# An antibody against a receptor serine/threonine kinase

The target, from a receptor protein serine/threonine kinase: MYWLCRRYRYTSLVSIQTSEPSLLTTPLTPTANDFQPLQLIEIKARGRFGAVWKAQWRNQCVACKVFPLQDRQSWISEHEIYNLPNMQHENVLQFLGTEKRGEGLDTTFWLITEFHQRGSLYDYLKANLVSWNSLCLIAESMVRGLAFLHEPSGSKPPIAHRDFKSKNVLLMNDTTACIADFGLAIKFDPGKKLCENHGQVS

The starting antibody Fv: VH: QVQLVQSGAEVKKPGASVKVSCKASGYDFIDYDMVWVRQAPGQGLEWMGDLIIQSSKPFYSENFKGRVTMTRDTSTSTVYMELSSLRSEDTAVYYCARAPFLSMLLEHWGQGTLVTVSS VL: DIQMTQSPSSLSASVGDRVTITCQASQDITKKLSWYQQKPGKAPKLLIYYADKLADGVPSRFSGSGSGQDYTLTISSLQPEDFATYYCLQYYDTQVTFGQGTKLEIK

The predicted pose of the binder on its target:
């Protein structure tokens, strides 16, 4: 079973293979069984690294980003950002945890977050009309999230997202959004400078 | 090898708060969730909430929402449950229990902490 | 909330007896049910998860079954150390609930 990278931010594969749903549930799940806490339902997006699944946890949904073995470093990088201290903010996607599943070449690396049914802002705006007032409130919430990432807070360093776009912003409700996809994000350690020369003024 | 050692018994007056600690050892603390369950004298078990240790994300029972806070300190491998606005019916043994990530399989339990609320 | 109703509330049985305890959920919980044993003065012990999977170190005389709303814990040959209170737990809903318990007394 191959991951279909047709539309990396939208819709399940169900619309293409409605008569063969079992083929959509097989790949990259390392021998998932019925008693595991997470049950993968459908692929929602395929990104630069890994694919995002809608998954069932208890009677609610979570998002599960599944990285194959060759993309382990991207999983480490994104996990490292979410695991920074004081990363909780209304406008930053809520991280839940990570897992490593499978063995050998079949090993997969999972990153679990809250699920937002409305999907990315990009896809939502393509399919829906949004009032000017709602769009302004959404934009304001995005800026609050970005400002939070950029500002240090306690032991949280400043963070540059480096891929901030409507495709990486998830719509939570009619007026609020959260920033997602930290695969290219970098942190700025305290005391380090982007300009390394102490005797120079730029 | 896995141990969950809870703080000692407490006696509180109505309206006060209590904070029970649960110190974990013998395993990789970040890889598991912590669940709080209580049992009033002569009564059954009651789920209070769970804390996903990796993210510090809590999920609270609606019966306690607004009065319960669950936190953790990864540097000491310790989880805390704080219950505020105590009433006499909060008299119970409070247990912490460890579960694999998201599983609710409560394989290891602390020894329990008796909290007595009396005037 | 999902209500979990255990039957019976208590029972007495002799060593060697086959004992059955039931747990009924107020809705389908898709086998997301576990069974716990608790002896007086002790913390609970996990016996069964996912309705019918035996936890590590649990004697094979314990078994679980069921689906949908109706679940059963069976002890095939009761031993003296099985005197305890038994609880079911549903973990299907984000609001997790225990059954009220079944007290098993040895005659």
């Amino acid at each position: 079973m191959y991951w279909l990278c047709r539309r990396y931010r939208y819709t399940s594969l169900v619309s293409i293979q409605t008569s063969e749903p079992s083929l959509l549930t097989t790949p990259l799940t390392p021998t998932a069984n019925d008693f595991q806490p997470l049950q993968l339902i459908e692929i929602k997006a395929r990104g630069r690294f890994g694919a995002v699944w809608k998954a069932q946890w208890r009677n609610q949904c979570v998002a599960c980003k599944v990285f194959p073995l060759q993309d382990r470093q991207s999983w480490i990088s994104e996990h490292e950002i979410y695991n920074l201290p004081n990363m909780q903010h209304e406008n930053v996607l809520q991280f839940l945890g990570t897992e490593k599943r499978g063995e050998g070449l079949d090993t997969t690396f999972w990153l679990i977050t809250e699920f937002h049914q409305r999907g990315s802002l990009y896809d939502y705006l393509k399919a829906n009309l949004v009032s000017w007032n709602s769009l302004c409130l959404i934009a304001e919430s995005m800026v609050r999230g970005l400002a939070f990432l950029h500002e240090p807070s306690g032991s949280k360093p400043p963070i540059a997202h480096r891929d901030f776009k409507s495709k990486n912003v998830l719509l939570m409700n009619d007026t609020t959004a959260c920033i997602a996809d930290f695969g290219l994000a970098i942190k700025f350690d305290p005391g380090k400078k982007l300009c390394e020369n102490h005797g120079q003024v730029s | 090898q896995v141990q969950l050692v809870q703080s000692g018994a407490e006696v509180k007056k109505p309206g006060a708060s209590v904070k029970v600690s649960c110190k974990a050892s013998g395993y990789d603390f970040i890889d598991y969730d912590m669940v709080w369950v209580r049992q009033a004298p002569g009564q059954g078990l009651e789920w209070m909430g769970d804390l996903i240790i990796q993210s510090s994300k809590p999920f609270y029972s609606e019966n306690f929402k607004g009065r319960v806070t669950m936190t953790r300190d990864t540097s000491t491998s310790t989880v805390y449950m704080e219950l505020s606005s105590l009433r006499s019916e909060d008299t119970a043994v409070y247990y912490c229990a460890r579960a694999p990530f998201l599983s609710m399989l409560l394989e290891h339990w602390g020894q329990g902490t008796l909290v007595t609320v009396s005037s | 909330d999902i209500q979990m109703t255990q039957s019976p509330s208590s029972l007495s049985a002799s060593v060697g007896d086959r004992v059955t305890i039931t747990c009924q959920a107020s809705q389908d919980i898709t086998k997301k049910l576990s069974w716990y044993q608790q002896k007086p003065g002790k913390a609970p012990k996990l016996l069964i998860y996912y309705a019918d999977k035996l936890a590590d170190g649990v004697p094979s005389r314990f078994s679980g079954s069921g689906s949908g709303q109706d679940y059963t814990l069976t002890i095939s040959s009761l031993q003296p150390e099985d005197f305890a209170t038994y609880y079911c737990l549903q973990y299907y809903d984000t609001q997790v609930t225990f059954g009220q318990g079944t007290k098993l007394e040895i005659k």

The site spans the target's strand residues Trp57 and Leu96 to Glu99, the Arg58–Asn59 loop, and a loop bearing Phe35, Pro37 and Leu38. Antibody residues are marked heavy or light and numbered sequentially along each chain; unmarked residues are the target's.

All structures and binding outcomes here come from computation, not experiment. Each mutant is compared with the reference, the best design so far.

## 1. Heavy Ser55

With tryptophan in place of heavy Ser55, predicted binding is far weaker than for the reference. This CDR-H2 serine nestles against Phe95 and Leu96 and hydrogen-bonds to their backbone, where an indole probably lacks room. The mutant has no reliable pose and is dropped.

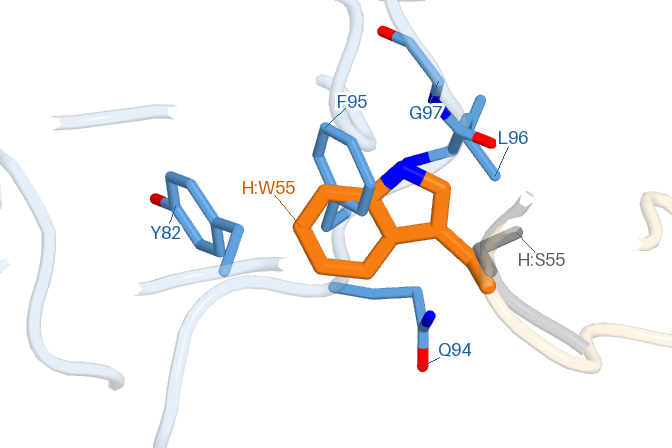
Tryptophan in place of heavy Ser55, overlaid on the reference pose near Phe95 and Leu96, with the old side chain gray, the new orange and the target blue. Each close-up shows one of several predicted models, with close polar atoms joined by dashes; some don't hold up in repeat predictions, and the text doesn't count them.

## 2. Heavy Phe101 and light Lys53

With valine in place of heavy Phe101 and phenylalanine in place of light Lys53, the modelled antibody binds far less favorably. The original ring covers Leu96, Gly97, Glu99 and Ile112, while the lysine lies against Phe35. No convincing complex forms, and either swap could be responsible. Neither is kept.

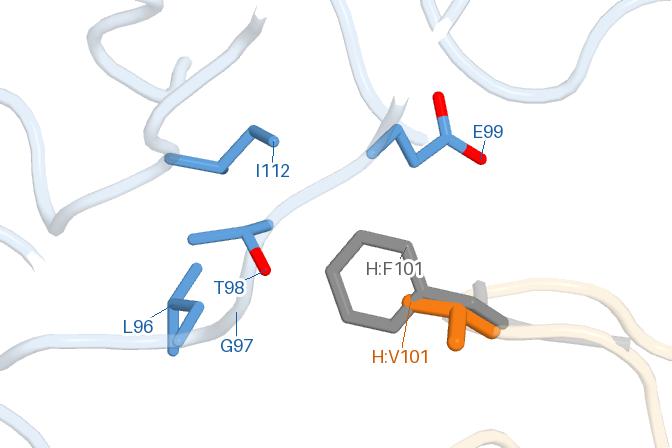
Valine in place of heavy Phe101, overlaid on the reference pose beside Leu96, Glu99 and Ile112.

## 3. Light Tyr91

The mutant with asparagine in place of light Tyr91 is predicted to bind far less tightly. The tyrosine only grazes Arg58, so its contacts do not explain the loss of a dependable pose. It may support the antibody's own loops, and it stays.

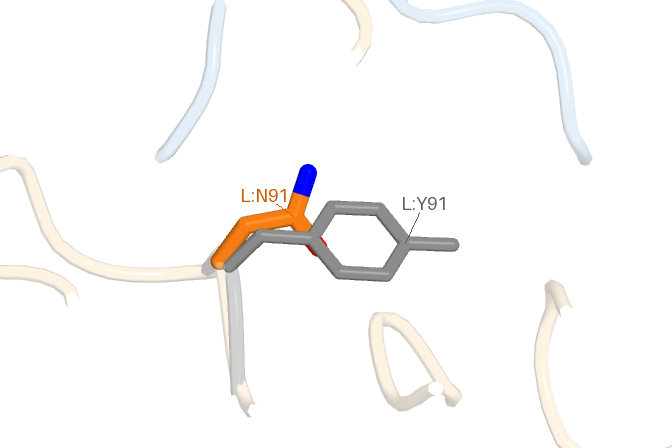
Asparagine in place of light Tyr91, overlaid on the reference pose, with no target residue near enough to show.

## 4. Light Thr94

Should isoleucine stand in place of light Thr94, the target is expected to be held more tightly. Both residues touch Arg58 and Gln60 and form hydrogen bonds through their backbone, but isoleucine also reaches Trp57. That added nonpolar contact plausibly explains the gain. Nearby, a hydrogen bond to Asn59 passes from light Asp93 to light Tyr92. This mutant becomes the reference.

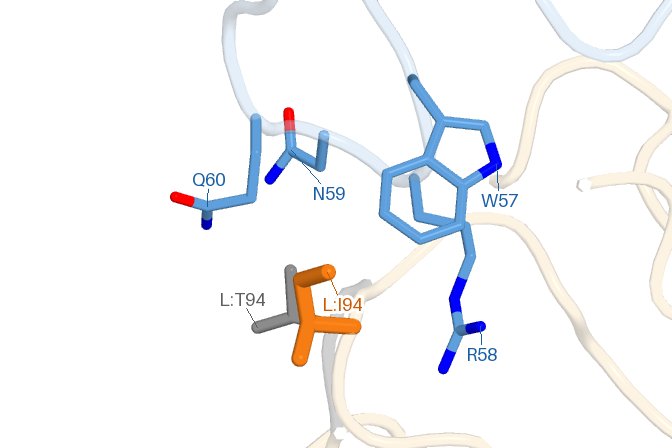
Isoleucine in place of light Thr94, beside Trp57, Arg58, Asn59 and Gln60.

## 5. Heavy Asp50

Computed binding is far weaker with glycine in place of heavy Asp50. The aspartate forms a salt bridge with Arg58, and glycine both removes that charge and loosens the backbone. Either effect could leave the pose as uncertain as it is. Aspartate remains.

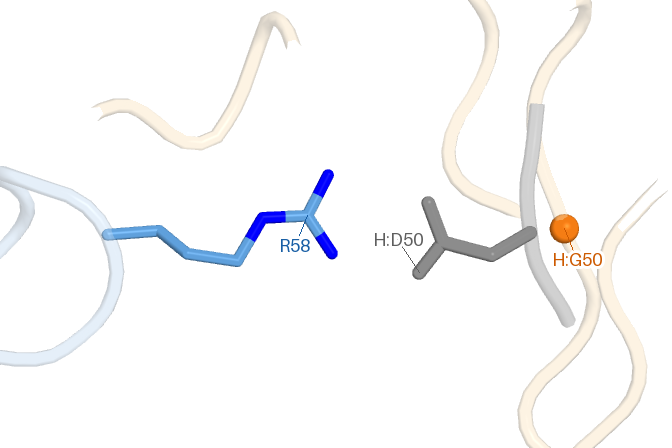
Glycine in place of heavy Asp50, overlaid on the reference pose near Arg58.

## 6. Heavy Ile52 and light Tyr92

With threonine in place of heavy Ile52 and lysine in place of light Tyr92, the modelled antibody binds about as favorably as the reference. Threonine gives up most of the contact with Leu96. Lysine keeps the backbone hydrogen bond with Asn59 but loses tyrosine's other contacts there. Heavy Leu102 leaves Pro37 and Leu38, while the light Asp93 backbone gains a bond to Arg58, perhaps compensating. The reference stands.

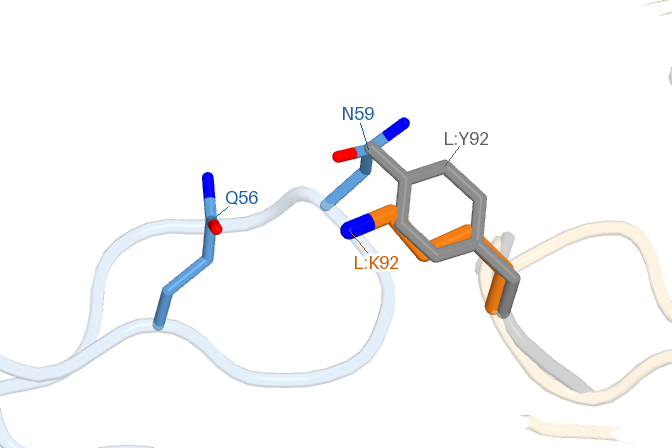
Lysine in place of light Tyr92, near Gln56 and Asn59.

## 7. Heavy Ser55 and heavy Leu102

The mutant with histidine in place of heavy Ser55 and phenylalanine in place of heavy Leu102 is predicted to bind far less tightly. Serine fits against the target backbone, and leucine sits among Pro37, Leu38 and Trp57. Either ring could crowd its site, but the pose is too uncertain to tell. Both swaps are discarded.

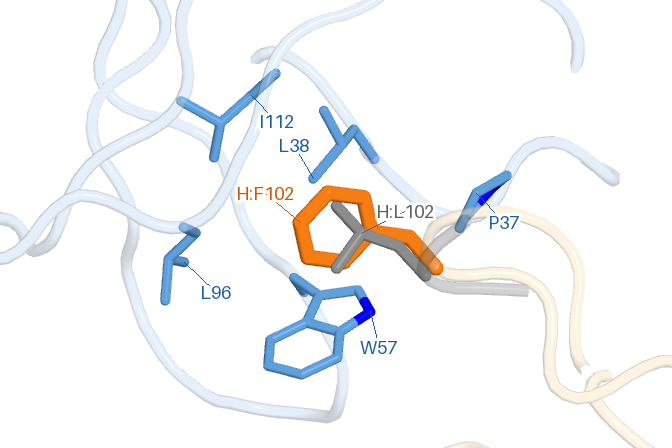
Phenylalanine in place of heavy Leu102, overlaid on the reference pose among Pro37, Leu38 and Trp57.

## 8. Heavy Leu102

With tryptophan in place of heavy Leu102, the expected hold on the target is far weaker. Besides its nonpolar contacts, this CDR-H3 leucine hydrogen-bonds through its backbone to Trp57. No trustworthy pose remains, suggesting that a large ring disrupts this fit even on a hydrophobic patch. Leucine stays.

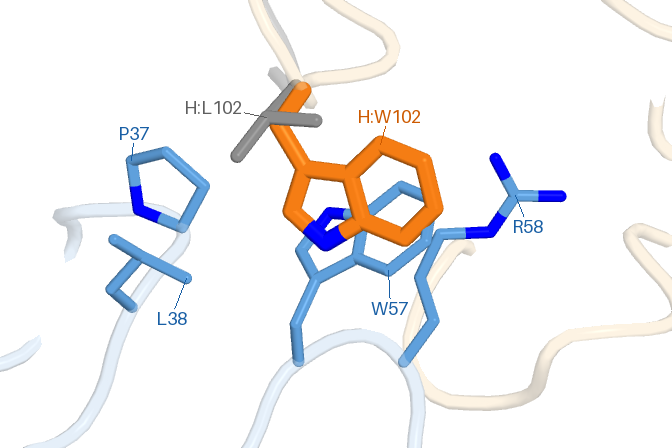
Tryptophan in place of heavy Leu102, overlaid on the reference pose near Pro37, Leu38 and Trp57.

## 9. Heavy Gln54

Predicted binding falls far below the reference with leucine in place of heavy Gln54. Glutamine rests on Gly97 and hydrogen-bonds to both the backbone and side chain of Thr98. Leucine's side chain cannot make such bonds, which probably explains why the mutant finds no settled pose. Glutamine is retained.

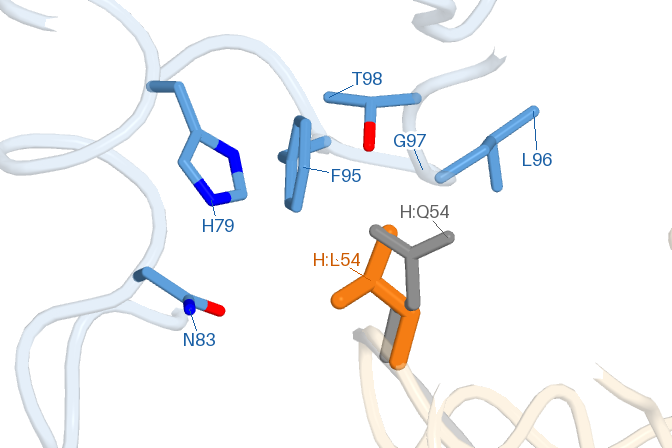
Leucine in place of heavy Gln54, near His79, Gly97 and Thr98.

## 10. Heavy Phe101

In the modelled complex, serine in place of heavy Phe101 leaves binding about as favorable as before. The ring's broad contact shrinks to a brush with Thr98 and Glu99. Heavy Lys57 leaves Gln94, and heavy Leu102 leaves Pro37 and Leu38. However, heavy Ile52 reaches Trp57, and heavy Gln54 touches Phe95 and hydrogen-bonds to His79, which may offset the losses. The reference is unchanged.

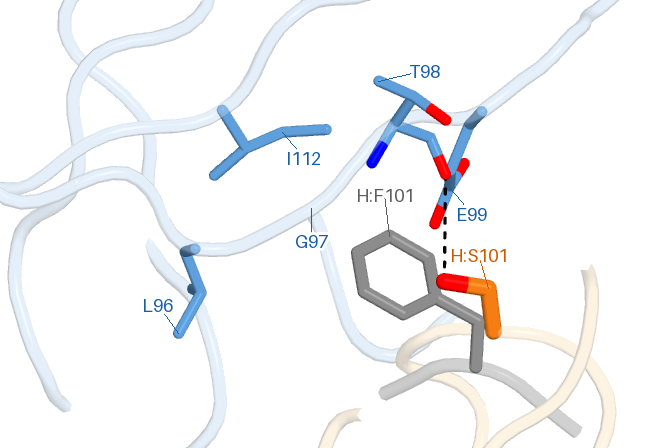
Serine in place of heavy Phe101, beside Leu96, Thr98 and Glu99.

## 11. Heavy Ser103

The mutant with glutamate in place of heavy Ser103 is predicted to bind more tightly. Serine scarcely reaches Pro37, whereas glutamate lies against it as heavy Leu102 withdraws. No salt bridge appears, so length may matter more than charge. Light Lys32 and light Tyr92 also settle against Arg58 as heavy Met104 leaves it, and the Asn59 hydrogen bond returns to light Asp93. This mutant is the new reference.

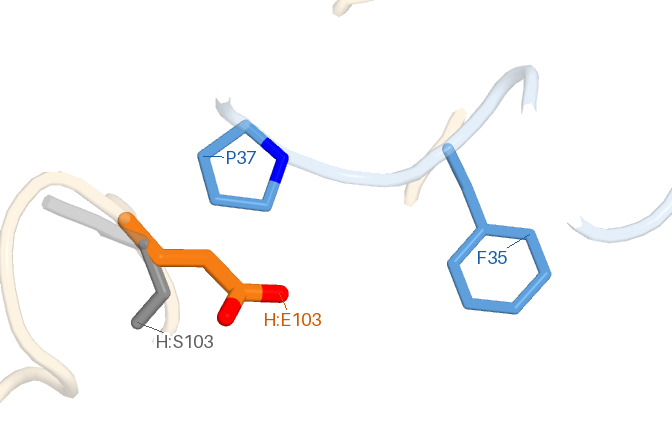
Glutamate in place of heavy Ser103, near Phe35 and Pro37.

## 12. Heavy Ser55

Should arginine stand in place of heavy Ser55, the target is expected to be held far more weakly. Serine's hydrogen bond to the Leu96 backbone draws it close to the target, and arginine yields no credible pose. As with tryptophan and histidine, bulk is the likely obstacle. Serine stays.

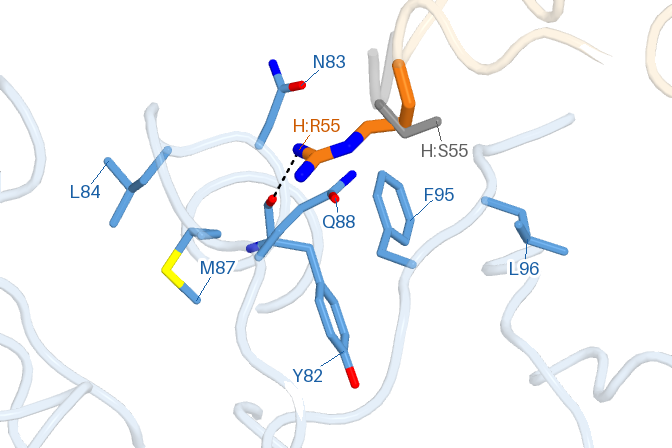
Arginine in place of heavy Ser55, overlaid on the reference pose near Gln88, Phe95 and Leu96.

## 13. Heavy Phe101

Computed binding is far weaker with methionine in place of heavy Phe101, and the pose is unreliable. Methionine might seem suited to the ring's contacts with Leu96 and Ile112. Yet the smaller, polar serine is tolerated, so lost contact alone does not explain this result. Phenylalanine remains.

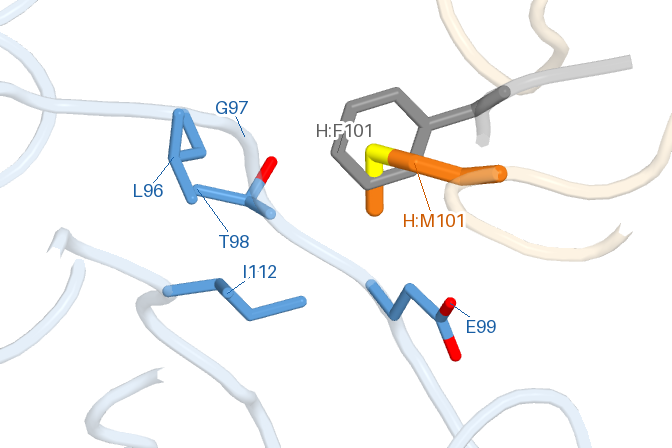
Methionine in place of heavy Phe101, overlaid on the reference pose beside Leu96, Glu99 and Ile112.

## 14. Light Lys32 and light Val96

With glutamine in place of light Lys32 and threonine in place of light Val96, the modelled antibody binds more favorably. Lysine lies against Arg58, like charge beside like, whereas neutral glutamine hardly touches it. Threonine adds a hydrogen bond to that arginine, which valine only skims. Less repulsion and the new bond could both help, but their shares cannot be separated. Both swaps are kept.

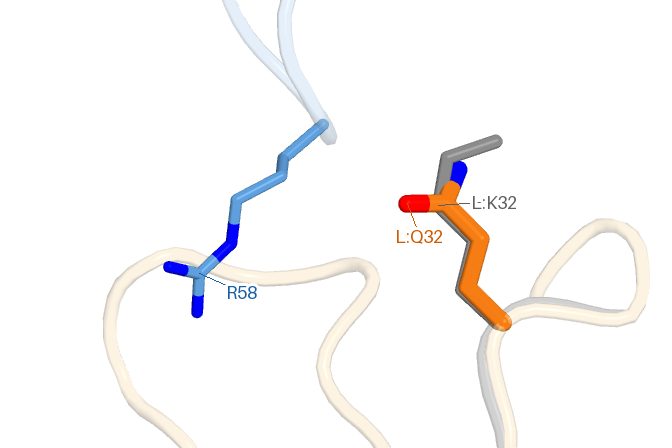
Glutamine in place of light Lys32, near Arg58.

## What the predictions favor

The best design carries heavy Glu103 and light Gln32, Ile94 and Thr96. Its pose is well defined, and its predicted binding is far stronger than at the start.

Its sequence: VH: QVQLVQSGAEVKKPGASVKVSCKASGYDFIDYDMVWVRQAPGQGLEWMGDLIIQSSKPFYSENFKGRVTMTRDTSTSTVYMELSSLRSEDTAVYYCARAPFLEMLLEHWGQGTLVTVSS VL: DIQMTQSPSSLSASVGDRVTITCQASQDITKQLSWYQQKPGKAPKLLIYYADKLADGVPSRFSGSGSGQDYTLTISSLQPEDFATYYCLQYYDIQTTFGQGTKLEIK

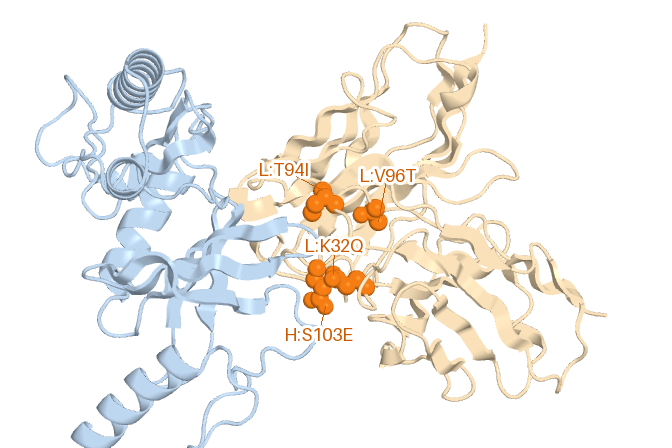
The final complex, with the target pale blue, the antibody pale orange and the changed side chains as orange spheres.

Along Phe95 to Thr98, the predictions favor a small hydrogen-bonding residue at heavy 55 and a polar amide at heavy 54. Around Trp57 they favor aliphatic side chains, heavy Leu102 and light Ile94, with the longer heavy Glu103 reaching Pro37. Heavy Phe101 covers Leu96 and Ile112, though serine does about as well.

Arg58 appears to prefer hydrogen-bond partners and no neighboring positive charge, as with light Thr96 and Gln32 together. Heavy Asp50 and light Tyr91 are worth keeping, although the aspartate's salt bridge is not evident in the final model. The predictions disfavor bulk at heavy 55, large rings at heavy 102, leucine at heavy 54 and methionine at heavy 101.